Nanobody design against a Saccharothrix acyl carrier protein

The target is an acyl carrier protein from Saccharothrix: MSVEIVNAISTVIRELIPEYEGDIDLSSNFEEMGVDSLSRVDLVVALEREFSVTIPDSVLAELTTVGDLVAFVESAETAGSVAR

The starting nanobody, numbered sequentially along its chain, is: QVQLVESGGGLVQAGGSLRLACIASGRISDDYNMAWFRQAPGKEREFVAAIKWSIDLPYYGESVKGRFTISRDNAKNTVYLQMNRLKPEDTAVYFCAAARKGYLSVYYPENWAFWGQGTQVTVSS

Folding the sequences together gives this model.
């Protein structure tokens, strides 16, 4: 489950920032990887579509690492399965 | 300026449950995150769970996912750790931690500024 989400995030980041060649793991910081505010929007849209979640703007501002996104998707999948 | 007091530890049989509480005294606000770490004898502190307070976002270590639940009570400045289906390998001193929110990863003990004294959890087989 977490591996699947990390892989999806990594795939999107590699597509958005093809020049980034470092490792991507739970501690990876978006700003340090070169994911700027516009790229972050594209990343969020891709994840919202793939995992059927919604990331409010107020929450997005506090998701600064890959681990933050993984935690949000995992939490939202639990809530989404109930809320559907 | 933040002081943390843990409670709820004790001895429990394998398969049992415990609920830990960590009460923050002093000034706590939406600007802080809170976590639980644990340390077994001879081992390094291990991440257990964290919560980004302002957005109520929980994080879990891989070894505890599905068994432990972190939650907060804003009115009481308290974070809880509900521990279910306890195993002997969960035996450790459990520490509450707090830090101002920021860009740093929640998983590493060095990113947390305030620590409680710890509460012992012992799971007998």
């Amino acid at each position: 489950m977490s591996v699947e989400i990390v892989n999806a995030i990594s795939t999107v980041i590699r597509e958005l920032i093809p020049e980034y060649e470092g490792d991507i793991d739970l501690s990876s910081n978006f700003e340090e990887m070169g994911v700027d505010s516009l790229s972050r929007v594209d990343l969020v849209v891709a994840l919202e579509r793939e995992f059927s979640v919604t990331i409010p703007d107020s929450v997005l501002a506090e998701l600064t690492t890959v681990g933050d996104l993984v935690a949000f998707v995992e939490s939202a999948e639990t809530a989404g399965s109930v809320a559907r | 300026q933040v002081q943390l007091v843990e409670s709820g530890g004790g001895l429990v049989q394998a398969g049992g449950s415990l609920r830990l509480a960590c009460i923050a005294s002093g000034r706590i606000s939406d600007d802080y995150n809170m976590a639980w770490f644990r340390q077994a004898p001879g081992k390094e502190r291990e991440f257990v769970a964290a919560i980004k307070w302002s957005i109520d976002l929980p994080y879990y270590g891989e070894s505890v996912k599905g068994r432990f639940t972190i939650s907060r009570d804003n009115a009481k400045n308290t974070v809880y750790l509900q521990m279910n289906r306890l195993k002997p390998e969960d035996t450790a001193v459990y520490f509450c931690a707090a830090a101002r929110k920021g860009y740093l990863s929640v998983y590493y003990p060095e990113n947390w500024a305030f620590w409680g004294q710890g509460t012992q959890v012992t799971v007998s087989s």

Nothing here is measured; all structures and effects on binding are a model's predictions.

What does Y103R/L104N/Y108D do in the binder's CDR3 loop? Predicted binding is improved. The starting design has no reliable placement, but now Arg103 forms a salt bridge with target Glu31, hydrogen-bonds through its backbone to Asn29 and Thr64, and rests on Thr64. Asn104 only grazes target Thr65, and Asp108 makes no lasting contact. The charge pair is a plausible cause, though not isolated. This design becomes the template, the best so far, on which further swaps are made.

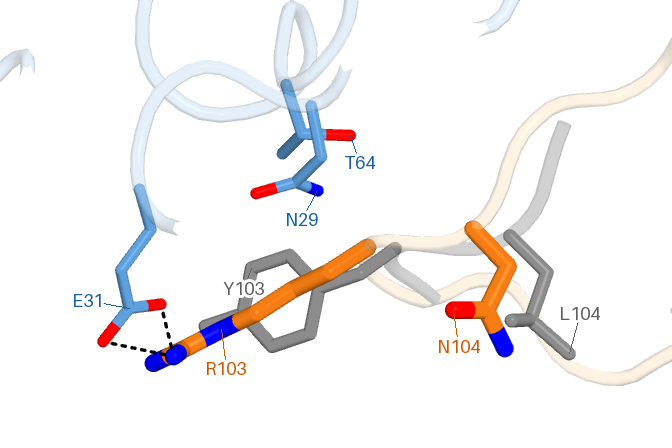
Y103R/L104N beside target Asn29, Glu31 and Thr64, with old side chains gray, new ones orange and target residues blue. Dashes in these pictures mark polar contacts in a single prediction; a bond that most other predictions lack is treated as absent in the text.

How do two more arginines, I55R/S105R, fare? Predicted affinity falls sharply. In the template, Ile55 of CDR2 lies against target Val59 and Glu62, while Ser105 of CDR3 hydrogen-bonds to target Ser27. The variant cannot be placed reliably, perhaps because a long, charged side chain fits poorly at one or both sites.

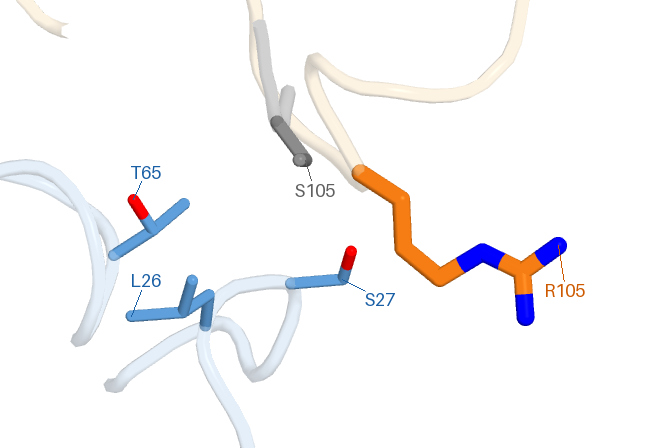
S105R overlaid on the template's pose, near target Leu26, Ser27 and Thr65.

What happens with I55L/L57M/G102D/Y107R? Predicted binding is greatly reduced. Besides Ile55, this step replaces Leu57, which sits on target Ala71 and Phe72, Tyr107, which covers target Leu26 and Gly67, and Gly102, which skims target Thr64. No dependable pose remains, and disturbed hydrophobic packing is a likely reason.

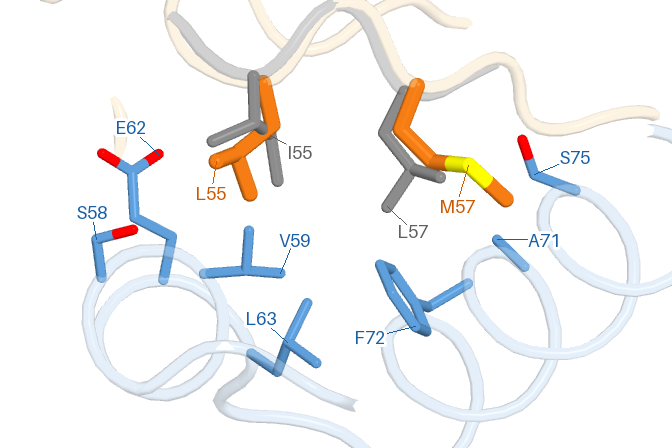
I55L/L57M overlaid on the template's pose, near target Val59, Glu62, Ala71 and Phe72.

Does I55L/R103I help or hurt? The pair is predicted to be very harmful. Isoleucine cannot reproduce the salt bridge from Arg103 to target Glu31, and leucine changes the shape presented to target Val59. Either could explain why the binder no longer settles into place.

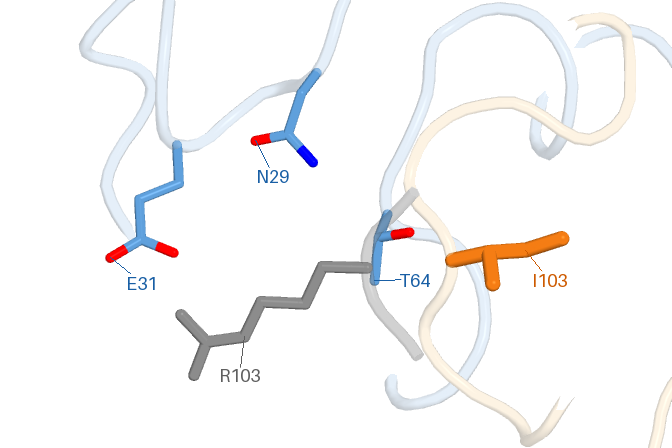
R103I overlaid on the template's pose, near target Asn29, Glu31 and Thr64.

What comes of W53L/D56N/Y59M/S105N, mostly in CDR2? Predicted affinity rises substantially, and this becomes the template. Met59 keeps the tyrosine's packing against target Asp68 and Ala71 but gives up its hydrogen bond to Asp68. Asn105 likewise stays against target Ser27 without the serine's hydrogen bond, and binder Tyr107 now reaches Ser27 too. Positions 53 and 56 have no persistent contact before or after. These contacts do not readily explain so large a gain.

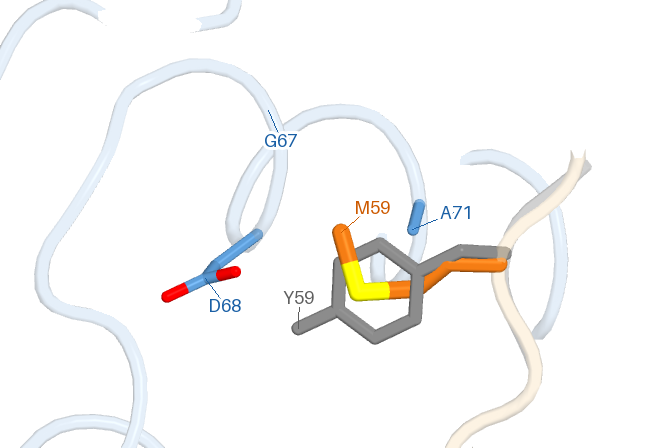
Y59M beside target Gly67, Asp68 and Ala71.

How does CDR2 respond to S54D/L57I? Predicted binding is much reduced, and the pose becomes uncertain. Ser54 hydrogen-bonds to target Glu62 in the template, so aspartate would bring two negative charges together. Isoleucine, branched nearer the backbone than Leu57, may also fit target Ala71 and Phe72 less well.

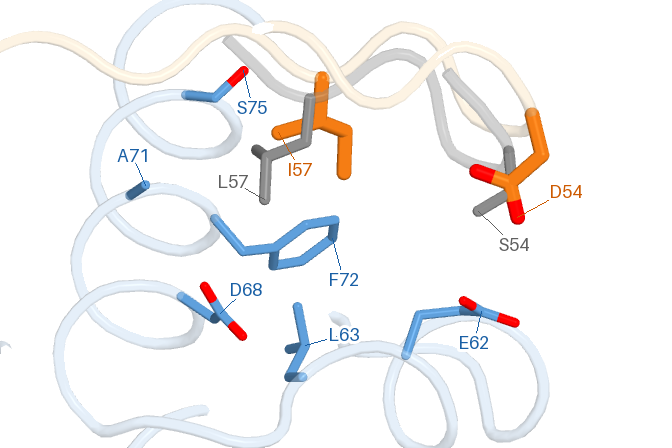
S54D/L57I overlaid on the template's pose, near target Glu62, Ala71 and Phe72.

And S54D/L57P/R103H/N105D? There is a steep fall in predicted affinity, with no trustworthy placement. Aspartate again faces target Glu62, proline constrains the loop where Leu57 packed, and a mostly neutral histidine is probably a poor partner for target Glu31. Asn105, against target Ser27, also turns acidic. These effects cannot be separated.

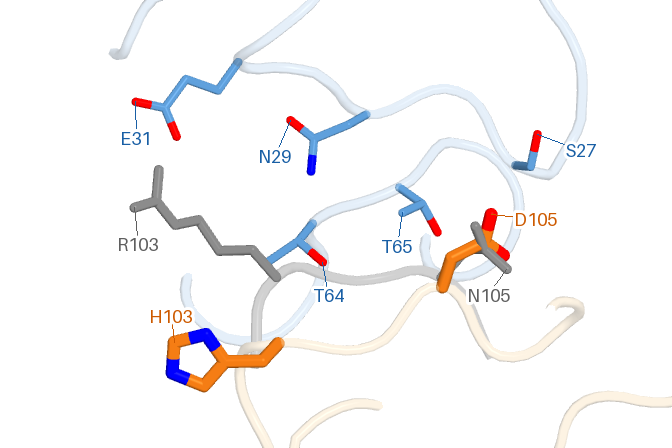
R103H/N105D overlaid on the template's pose, near target Ser27, Asn29, Glu31 and Thr64.

What is the effect of K101D/R103G in CDR3? It is predicted to be severely harmful. In the template, Lys101 forms a salt bridge with target Glu62, as Arg103 does with Glu31. Reversing one charge and deleting the other leaves no convincing pose, consistent with these acids favoring positive partners.

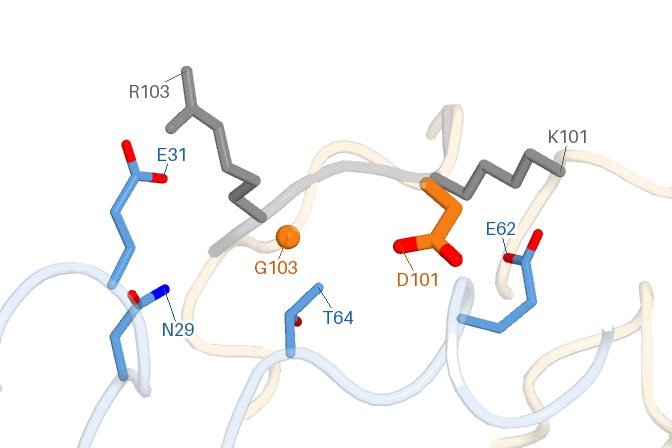
K101D/R103G with target Asn29, Glu31, Glu62 and Thr64.

Where does K52D/S54R/P58D/N105D lead? Predicted binding is heavily reduced, and the binder's position is unresolved. Lys52 of CDR2 pairs with target Asp68 and hydrogen-bonds to the backbone of Glu62, whereas aspartate would probably repel Asp68. The other swaps, beside target Glu62, Ala71 and Ser27 respectively, may contribute too.

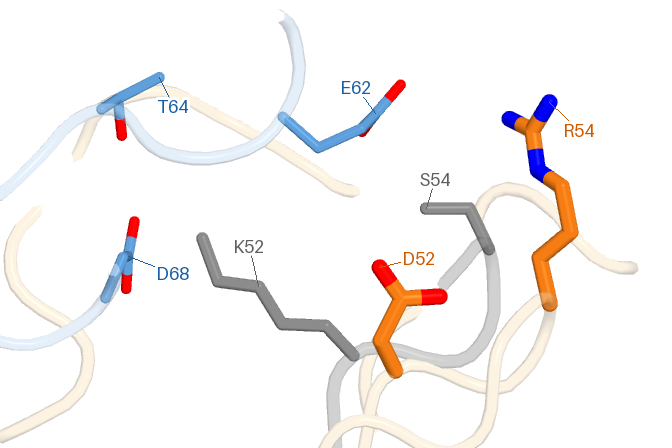
K52D/S54R overlaid on the template's pose, near target Glu62, Thr64 and Asp68.

What about S54I/G102N? The pair is predicted to be helpful, and both swaps join the template. Ile54 trades the serine's hydrogen bond to target Glu62 for packing against it, plausibly along the glutamate's nonpolar stem. Asn102, like glycine, only brushes target Thr64, while neighboring Arg103 regains packing there. Neither swap can be credited alone.

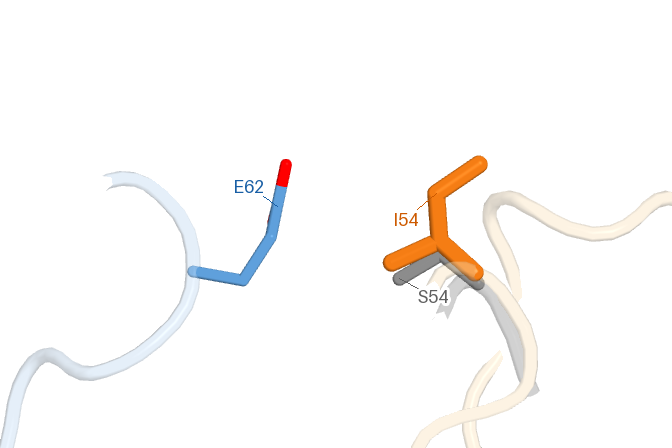
S54I beside target Glu62.

How does I54L/N104F compare? Predicted affinity falls a long way. Leu54 still lies against target Glu62, and Phe104 makes only glancing contact with target Asn29, Thr64 and Thr65. However, Arg103 loses its backbone hydrogen bonds to Asn29 and Thr64, and Met59 loses a contact it has in the template with target Gly67. The bulky ring may displace CDR3, so even a lightly engaged position could matter through its neighbors.

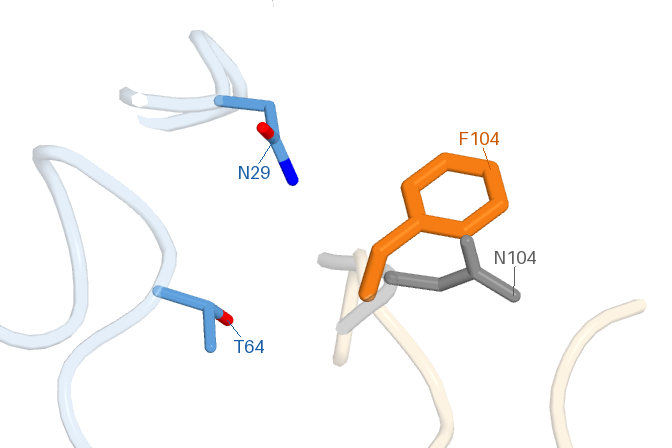
N104F beside target Asn29 and Thr64.

What follows from M59Y/N104D/N105S/W112F, which restores two starting residues? Predicted binding is reduced. Tyr59 and Ser105 recover their hydrogen bonds to target Asp68 and Ser27, but packing is lost between position 59 and target Gly67, Lys52 and target Asp68, and Tyr107 and target Ser27. Position 104 still just skims the target, and 112 has no stable contact either way. Added hydrogen bonds, it seems, need not outweigh lost packing.

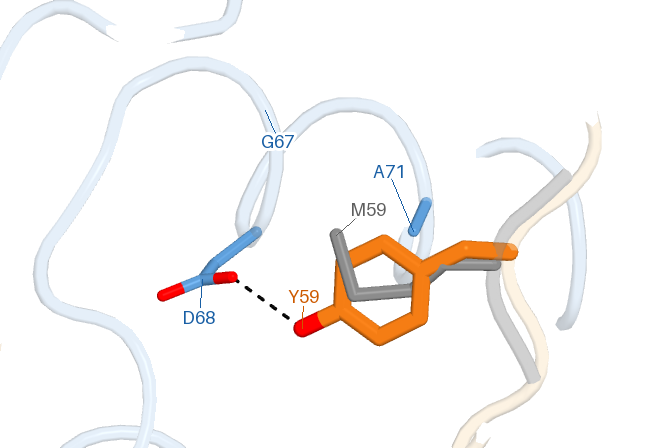
M59Y beside target Gly67, Asp68 and Ala71.

Which way does I54M/P58R/M59E/Y107E go? The step is predicted to be highly harmful, leaving no credible pose. Glutamate at 59 would face target Asp68, and at 107 it removes the ring lying over target Leu26, Ser27 and Gly67. Both look costly, though the swaps at 54, by target Glu62, and 58, at the edge of target Ala71, may matter as well.

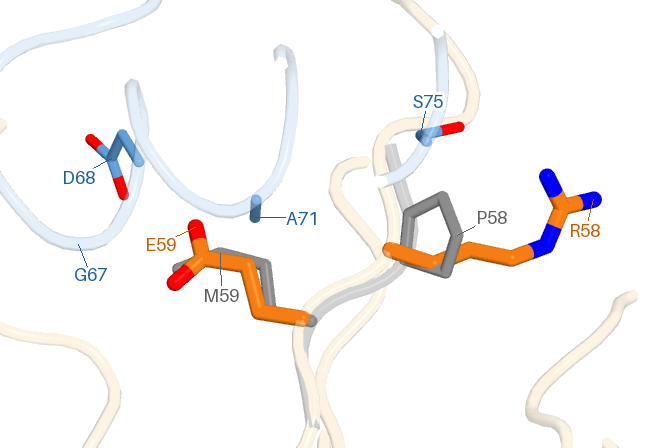
P58R/M59E overlaid on the template's pose, near target Gly67, Asp68, Ala71 and Ser75.

What does I54S/P58M/K101L/N102F bring? Predicted affinity falls markedly, and the placement is again unreliable. Serine at 54 is tolerated in earlier templates, so suspicion turns to losing the salt bridge from Lys101 to target Glu62, or to added bulk at the lightly touching positions 58 and 102.

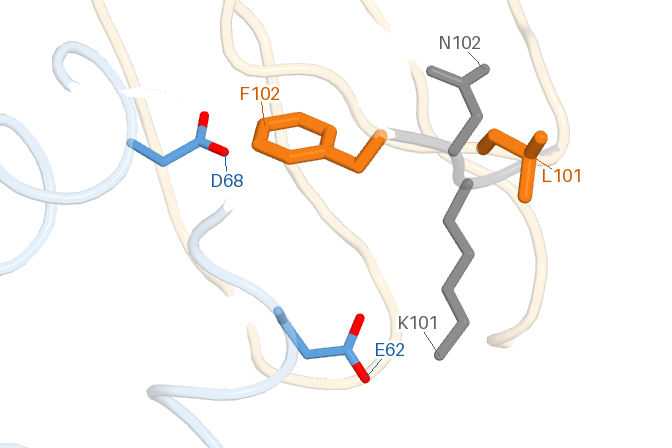
K101L/N102F overlaid on the template's pose, near target Glu62 and Asp68.

How do the conservative swaps K52R/I55L/R103K fare? Predicted binding is drastically reduced. The charges facing target Asp68 and Glu31 are preserved, as is the hydrophobic side chain by target Val59, yet no firm pose emerges. This suggests that reach and shape matter at one or more of these positions.

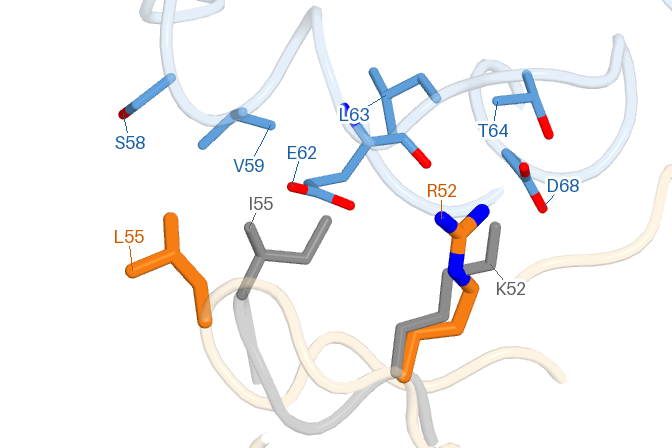
K52R/I55L overlaid on the template's pose, near target Val59, Glu62 and Asp68.

What results from I54Y/K101N/R103L/Y107V? A large fall in predicted affinity follows, with no clear placement. Neutral residues at 101 and 103 cannot form salt bridges with target Glu62 and Glu31. Tyrosine at 54 may also crowd Glu62, while valine offers less surface than Tyr107 to target Leu26 and Gly67.

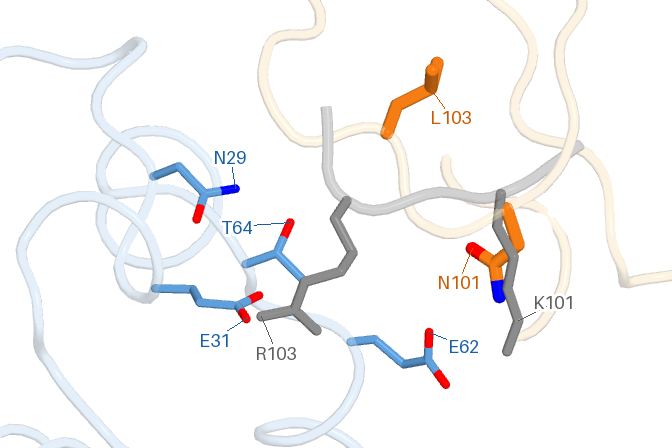
K101N/R103L overlaid on the template's pose, near target Asn29, Glu31, Glu62 and Thr64.

And what of two leucines, I55L/Y107L? They are predicted to be strongly harmful, and the pose is left in doubt. Ile55 fits against target Val59 and Glu62, and Tyr107 spans target Leu26, Ser27 and Gly67; leucine may be the wrong shape at either site. Every step containing I55L fares badly, but that swap never appears alone.

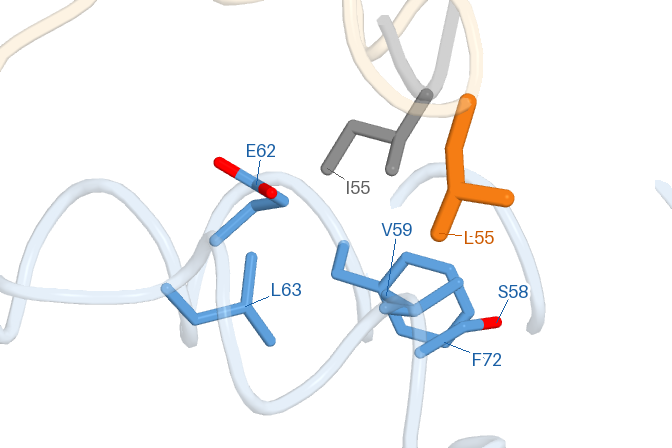
I55L overlaid on the template's pose, near target Ser58, Val59, Glu62, Leu63 and Phe72.

The best design overall carries W53L/S54I/D56N/Y59M/G102N/Y103R/L104N/S105N/Y108D, with a confidently modelled interface and predicted binding greatly improved over the start: QVQLVESGGGLVQAGGSLRLACIASGRISDDYNMAWFRQAPGKEREFVAAIKLIINLPMYGESVKGRFTISRDNAKNTVYLQMNRLKPEDTAVYFCAAARKNRNNVYDPENWAFWGQGTQVTVSS

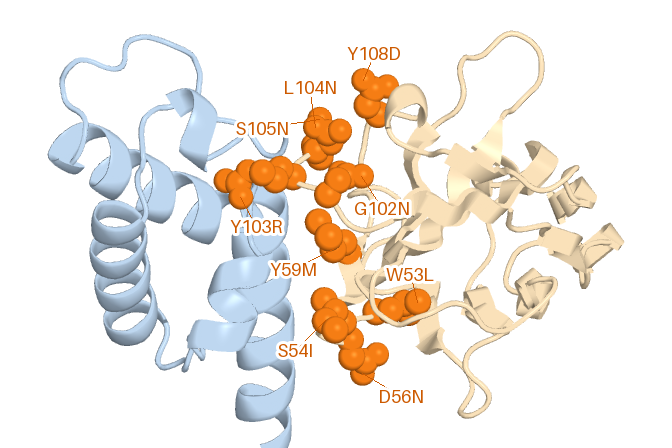
The whole final complex, with the target pale blue, the binder pale orange and side chains that differ from the start as orange spheres.

The predictions favor a binder that meets this target's acids with positive side chains: Lys52 for target Asp68, Lys101 for target Glu62 and Arg103 for target Glu31. Arg103 is favored despite the like charge of nearby target Arg40, and its backbone hydrogen bonds to Asn29 and Thr64 appear worth protecting. In the binder's framework, Lys65 pairs with target Glu74, and the binder's own Glu62 hydrogen-bonds to target Ser2.

Around these charges, the predictions favor closely fitting, uncharged side chains. CDR2 supplies hydrophobic ones: Ile54 and Ile55 on the target's Val59 and Glu62 patch, Leu57 on target Ala71 and Phe72, and Met59 on target Gly67, Asp68 and Ala71. CDR3 sets polar Asn105 against target Ser27 and aromatic Tyr107 across target Leu26, Ser27 and Gly67.

Because the swaps come in groups, advice on any single position is an inference. Still, the predictions disfavor designs that put acidic residues opposite the target's acids, replace Lys52, Lys101 or Arg103, add a bulky ring at 104, or reshape Ile55, Leu57 or Tyr107, even with chemically similar residues.